The target is an antitoxin from the Terrabacteria group, possibly a single domain of it.

Target sequence: MIIKNYSYARQNLKALMTKVNDDSDMVTVTSTDDKNVVIMSESDYNSMMETLYLQQNPNNAEHLAQSIADLERGKTITKDIDV

Starting minibinder: GRPLAPGRIRVTVDSRLPRADIPGVDKVAFAVRVESAHGRRILILAVRKDDLVAPDDPAFDEMFRRALERHHPRAVRRARR

Here is the predicted structure of the unmutated complex.
Amino acid sequence: MIIKNYSYARQNLKALMTKVNDDSDMVTVTSTDDKNVVIMSESDYNSMMETLYLQQNPNNAEHLAQSIADLERGKTITKDIDV
Amino acid sequence: GRPLAPGRIRVTVDSRLPRADIPGVDKVAFAVRVESAHGRRILILAVRKDDLVAPDDPAFDEMFRRALERHHPRAVRRARR
Repeated sequence: MIIKNYSYARQNLKALMTKVNDDSDMVTVTSTDDKNVVIMSESDYNSMMETLYLQQNPNNAEHLAQSIADLERGKTITKDIDV
Repeated sequence: GRPLAPGRIRVTVDSRLPRADIPGVDKVAFAVRVESAHGRRILILAVRKDDLVAPDDPAFDEMFRRALERHHPRAVRRARR
């Protein structure tokens, strides 16, 4: 998490937008009135929201909880992958 | 197991690949365990139903890499360090 004050963010907004998109980082912008905000890429925001949506649906949450238990006790395949 | 190098992850997935439907979209969700040099986490991925392949399918690695980049780009960035 990168932390910048309001004055810096106002003067450097384009650079911060580029950084959060290129690096998948987040920026906290602080203000003297404690109205702090977080800047993140729209892509990262959409990914986070989709993951939250999956976890909040009771049927999905129950099925995913069983899927996690199966990782601990079921038949699994383990692979090494380059990223 | 063996220590993992930067840019390498170890993925554990149920061999049957249990799935949850995402209402209103053509995607399914599943849980995986991902290990890197920096730790171990359980992550939830979603892929299009038509793109989902079994873990022993030769196309699995590419499908998985795309889903991981889409849903957990920060985990990918960390694993590369």

All structures and outcomes here are computed predictions, not measurements, and real binding may differ.

The first mutant makes the binder swap S15->V. This loop serine hydrogen-bonds to the backbone of target K75 and rests against target I77. Upon the swap, the complex is predicted to form about as readily. Valine loses the hydroxyl's bond but keeps the backbone pairing and lies along target K75, T76 and I77, apparently an even trade. The starting sequence remains the working design.

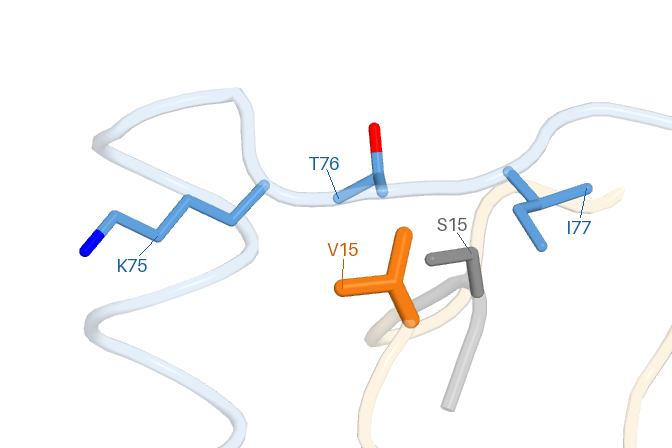
S15->V beside target K75, T76 and I77, with the old side chain gray, the new one orange and target residues blue. These views use one predicted model apiece and draw its polar contacts as dashes; the description keeps to bonds found in a majority of the models.

R65->H, R77->Q and R80->H replace three helical arginines that bond to the backbones of target D82, D23 and V83, respectively. The modelled interface is about as good as that of the working design, which stands. Both histidines touch target V83, while Q77 has no lasting partner. None of these arginines seems essential here.

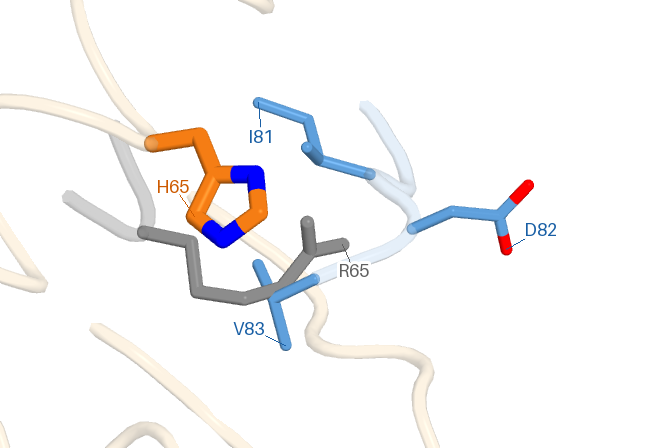
R65->H near target I81, D82 and V83.

The next mutant combines T12->V, F30->M and R80->V. Binder T12, in the first strand, touches target T76 and bonds to T78; binder F30, in the second, grazes target L64; binder R80 holds target V83. With these swaps, binding is predicted to be poorer, and they are dropped. The binder cannot be placed reliably, so no contacts explain the loss.

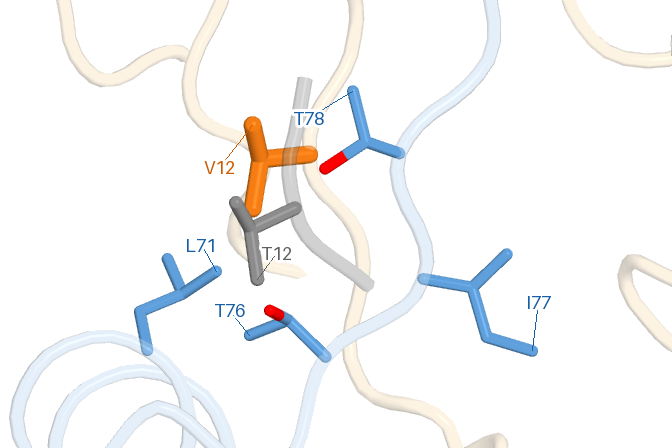
T12->V with target L71, T76, I77 and T78.

T12->A and D14->N alter the first strand, removing the hydroxyl that bonds to target T78 and a negative charge beside target D70. Predicted affinity is essentially unaltered, and the pair is not adopted. A12 still touches target T76, and N14 bonds to target D70. Relief of charge repulsion may offset the lost bond, or both may matter little.

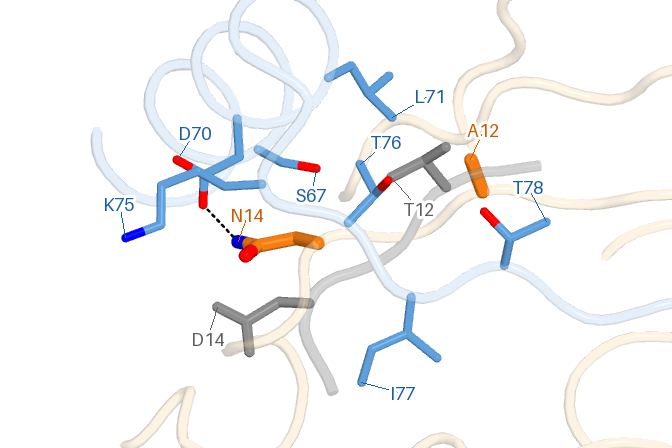
D14->N and T12->A near target S67, D70, T76 and T78.

F30->Y, V32->A and R33->K fall in the second strand. The first two old residues brush target L64 and L71, respectively, and the arginine bonds to the backbone of target L71. The set is predicted to be affinity-neutral and is left aside. All three replacements make only glancing contact, suggesting that the arginine's bond is dispensable.

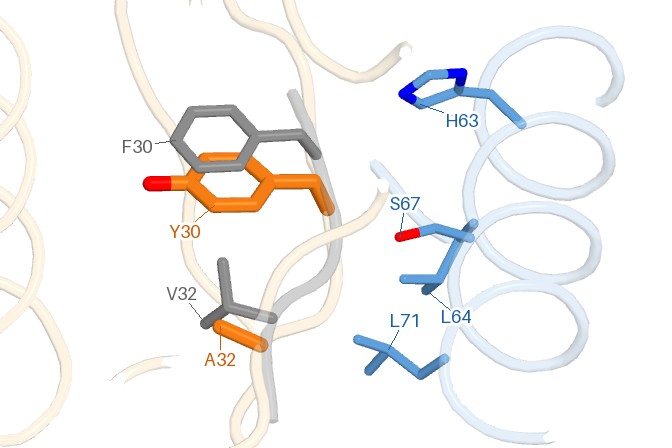
F30->Y and V32->A facing target H63, L64, S67 and L71.

I9->V, H71->K and A75->L come together. Binder I9, in the first strand, lies against target I81 and V83; binder H71, in the first helix, meets target E50; binder A75, in the second helix, has no regular partner. Upon these swaps, the complex is predicted to form more readily, and the mutant becomes the working design. V9 preserves the strand pairing and L75 stays unengaged. K71 forms a salt bridge with target E50 and hydrogen bonds with target S47 and T51. A flexible cation suits this acidic, hydroxyl-rich surface, although its contribution is not isolated.

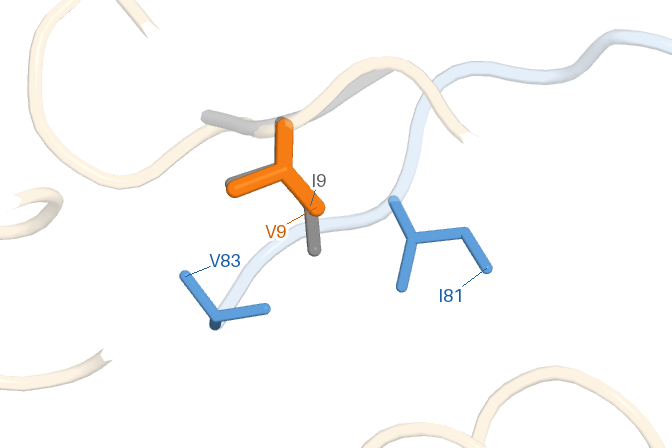
I9->V beside target I81 and V83, with the old binder laid onto the new pose.

R74->A shortens a second-helix residue that touches target N21 and bonds to its backbone. The computed interface is far better than that of the working design, and the swap is kept. A74 sits against target S24, while binder R77 takes up a bond to target N21 and binder R78 reaches target D23. The small side chain probably lets the helix settle against this part of the target.

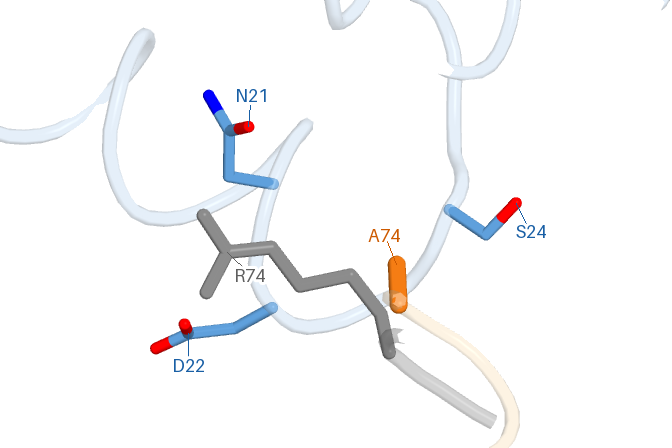
R74->A near target N21, D22 and S24.

H72->R changes the loop between the binder's helices, where histidine only skims target S47. If this swap is made, binding is expected to be far poorer, so histidine stays. Arginine gains a salt bridge with target D44 and touches target S24, but binder A74 and R41 lose contacts with that serine. The long side chain seems to displace interactions worth more than its own.

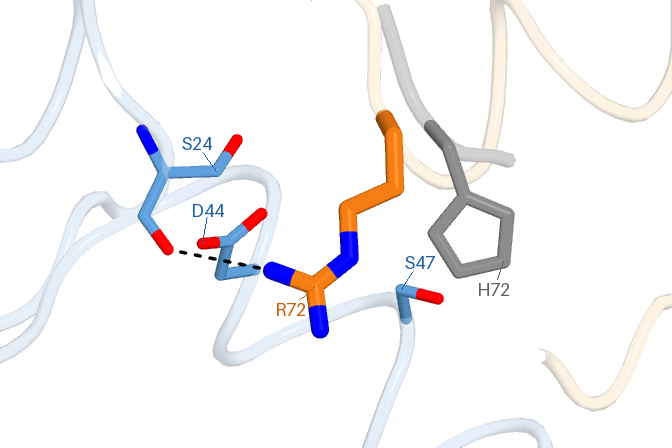
H72->R with target S24, D44 and S47.

T12->A returns, now with I44->T. Binder T12 contacts target T76 and T78, and binder I44, in the third strand, lies against target T51 and L64. Predicted affinity is improved, and both swaps enter the working design. A12 keeps target T76, T44 keeps both its neighbours, and binder R41 gains a salt bridge with target D25. Since T12->A appeared earlier in a neutral pair, the smaller, more polar residue at 44 may be what helps, but the backgrounds differ and the credit remains shared.

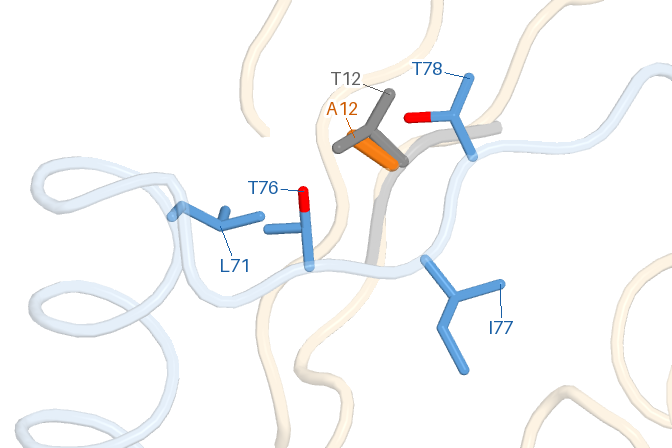
T12->A beside target L71, T76, I77 and T78.

R8->Y and F60->D remove a first-strand salt bridge to target D82 and a first-helix ring lying on target K79 and I81. The pair is predicted to be strongly affinity-reducing and is discarded. Y8 spreads along target D80 to D82 without complementing their charge, while D60 pairs with target K79 but leaves target I81. The new salt bridge probably cannot repay the lost one and the lost hydrophobic cover.

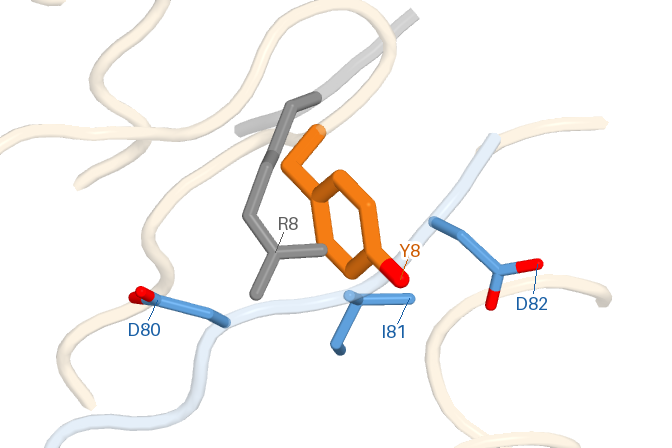
R8->Y alongside target D80, I81 and D82.

Another mutant carries K27->G, F64->I and R77->Q. The second-strand lysine pairs with target E50, the first-helix phenylalanine covers target I81, and the arginine bonds to target N21. Upon these swaps, the complex is expected to form far less readily, and none is kept. I64 still touches target I81, but G27 retains only a backbone bond to target N60, and Q77 disengages. R77->Q was tolerated earlier, so the lost salt bridge, glycine's flexibility or the missing ring are likelier causes.

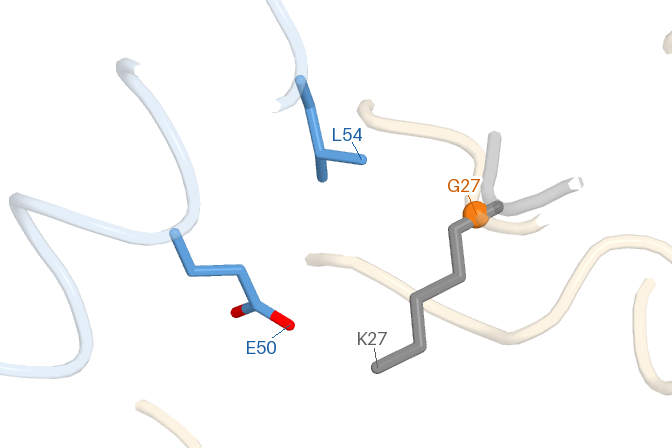
K27->G near target E50 and L54.

A31->I enlarges a second-strand alanine nestled against target S67 and I68, while D61->N neutralizes the first-helix partner of target K79. The modelled interface is far worse than that of the working design, which is retained. I31 contacts target L64 and S67 but loses its backbone bond to the serine. N61 bonds to the backbone of target D80 and forms no salt bridge. Crowding and charge loss may both contribute.

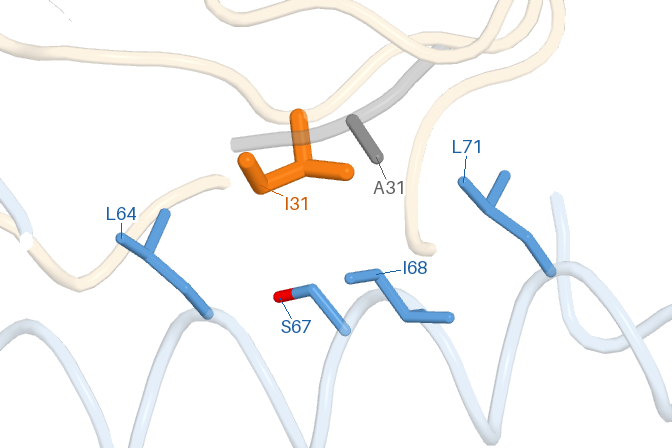
A31->I facing target L64, S67, I68 and L71.

K27->R and R81->E alter the lysine paired with target E50 and the binder's terminal arginine, paired with target D23. If both are made, binding is predicted to be poorer, so neither is carried forward. Both salt bridges disappear, even though position 27 stays positive. Arginine may fit that site less well, and glutamate is plausibly repelled by the acidic patch around target D23.

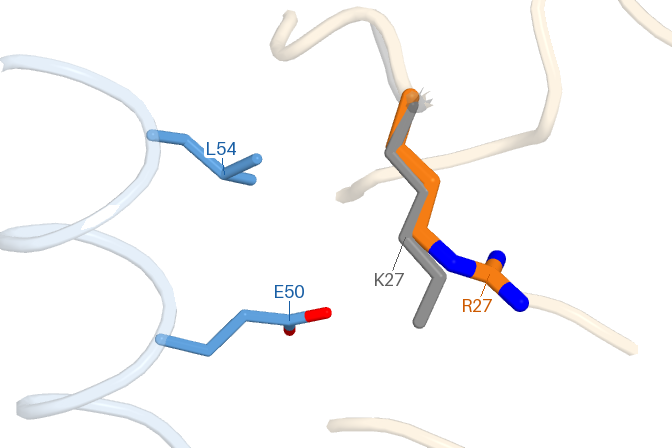
K27->R near target E50 and L54.

F30->T accompanies R41->D. The phenylalanine skims target H63, L64 and S67, while the third-strand arginine bonds to target D23 and S24 and pairs with target D25. Predicted affinity is severely compromised, and the mutant is set aside. T30 gains a bond to target S67, but D41 loses the arginine's whole network. Placing a carboxylate near this acidic stretch is a likely cause.

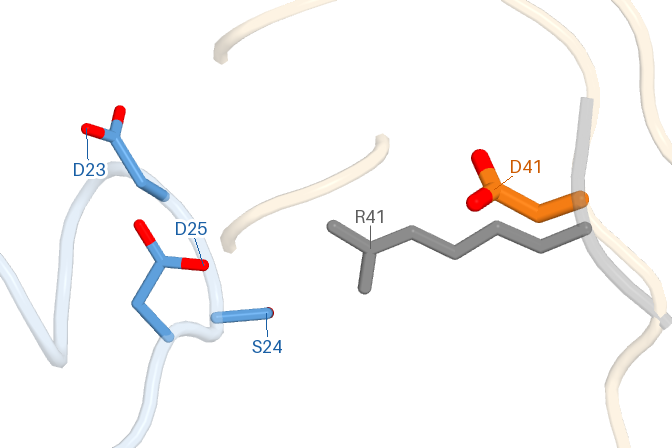
R41->D beside target D23, S24 and D25.

R8->N, S15->Q and R65->W all border the target's terminal strand. The old residues, respectively, pair with target D82, bond to target K75, and lie across target I81 and V83. The set is predicted to be affinity-reducing and is not kept. N8 offers target D82 only a neutral hydrogen bond, Q15 loses the side-chain bond, and W65 touches only target V83. Other swaps at 15 and 65 were tolerated, which tentatively points to the charge at 8.

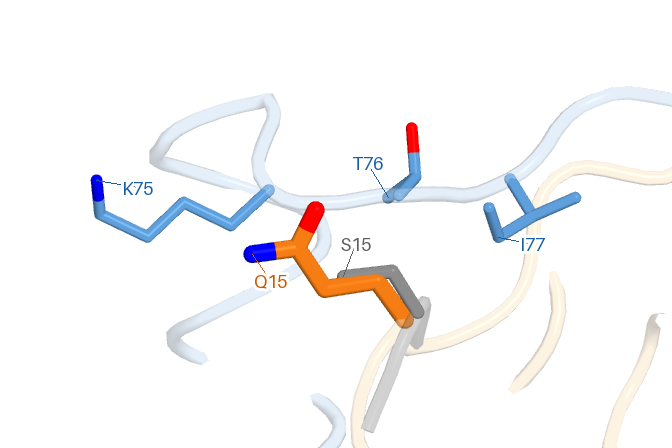
S15->Q with target K75, T76 and I77.

L75->V, R78->Q and A79->S lie in the second helix. The leucine and alanine only brush target S24 and V83, whereas the arginine engages target D22, D23 and D25. Upon these swaps, the complex is predicted to form about as readily, leaving the working design unchanged. Q78 keeps the backbone bond to target D22 and contact with target D23, so the salt bridge from this position appears expendable.

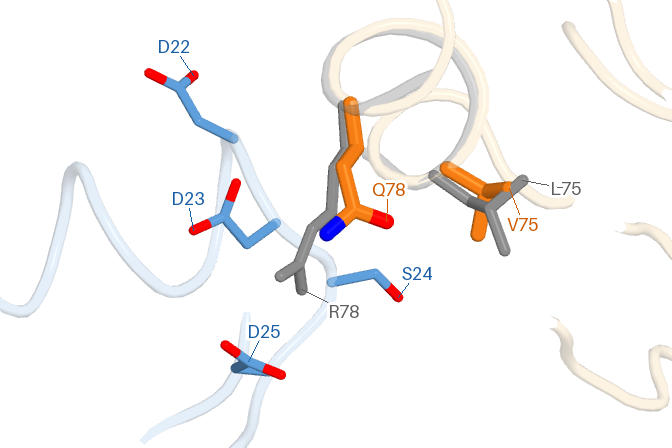
R78->Q and L75->V near target D22, D23, S24 and D25.

A31->P and K71->R replace the alanine whose backbone bonds to target S67 and the lysine held among target S47, E50 and T51. The computed interface is far worse than that of the working design, and both swaps are dropped. R71 reproduces most of lysine's contacts. P31 touches more of the target helix but loses the backbone bond. Proline lacks an amide hydrogen and fits strands poorly, making it the likelier cause.

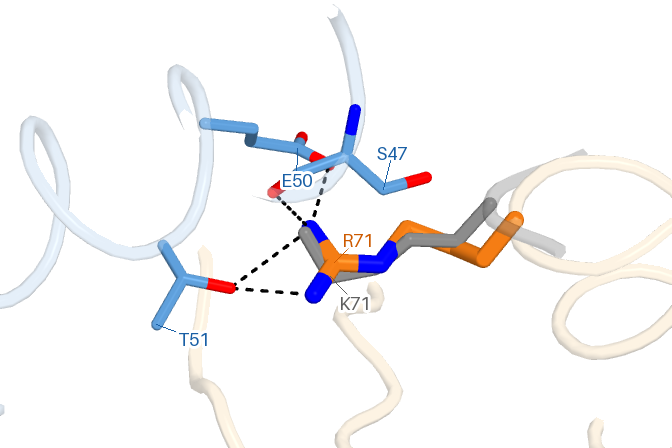
K71->R among target S47, E50 and T51.

A12->N, R41->Y and A46->W change an alanine touching target T76, the arginine gripping target D23 to D25, and a third-strand alanine that grazes target E50 and L54. With these swaps, binding is expected to be far poorer, and the working design stands. N12 bonds to target T76 and T78, and W46 meets target L54, but Y41 finds no steady partner. Loss of the arginine again offers an explanation, though tryptophan's bulk may add to it.

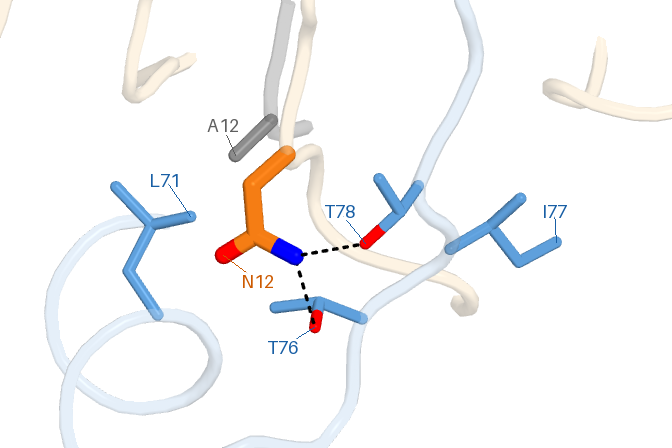
A12->N beside target L71, T76, I77 and T78.

The best design overall carries I9->V, T12->A, I44->T, H71->K, R74->A and A75->L, and is predicted to bind far better than the start.

Final sequence: GRPLAPGRVRVAVDSRLPRADIPGVDKVAFAVRVESAHGRRILTLAVRKDDLVAPDDPAFDEMFRRALERKHPALVRRARR

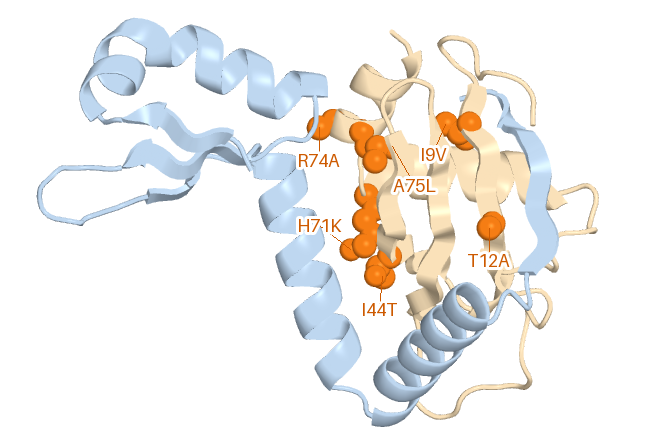
The whole final complex, with the target pale blue, the binder pale orange and side chains that differ from the start as orange spheres.

The predictions favor a binder whose residues 7 to 15 pair backbone to backbone with target K75 to V83. Hydrophobic binder residues V9, V11, F60 and F64 cover target I81. Complementary charges flank them, with binder R8 and R10 opposite target D82 and D80, and binder D61 opposite target K79. Alanine suffices at binder position 12.

Along the target's helices, the favored binder places lysines 27 and 71 near target E50, threonine 44 against target T51 and L64, and a small residue with a free backbone amide at 31, beside target S67. At the acidic stretch from target D22 to D25, it has arginine at 41 and alanine at 74, the latter being the one gain traced to a single swap.

The predictions disfavor arginine at binder positions 72 and 74. Less certainly, because the swaps came in groups, they also disfavor bulk or proline at 31, replacement of R8, K27, R41, F60 or D61, and acidic side chains facing the target's acidic patch. An added contact tends to be a poor bargain when it costs the contacts around it.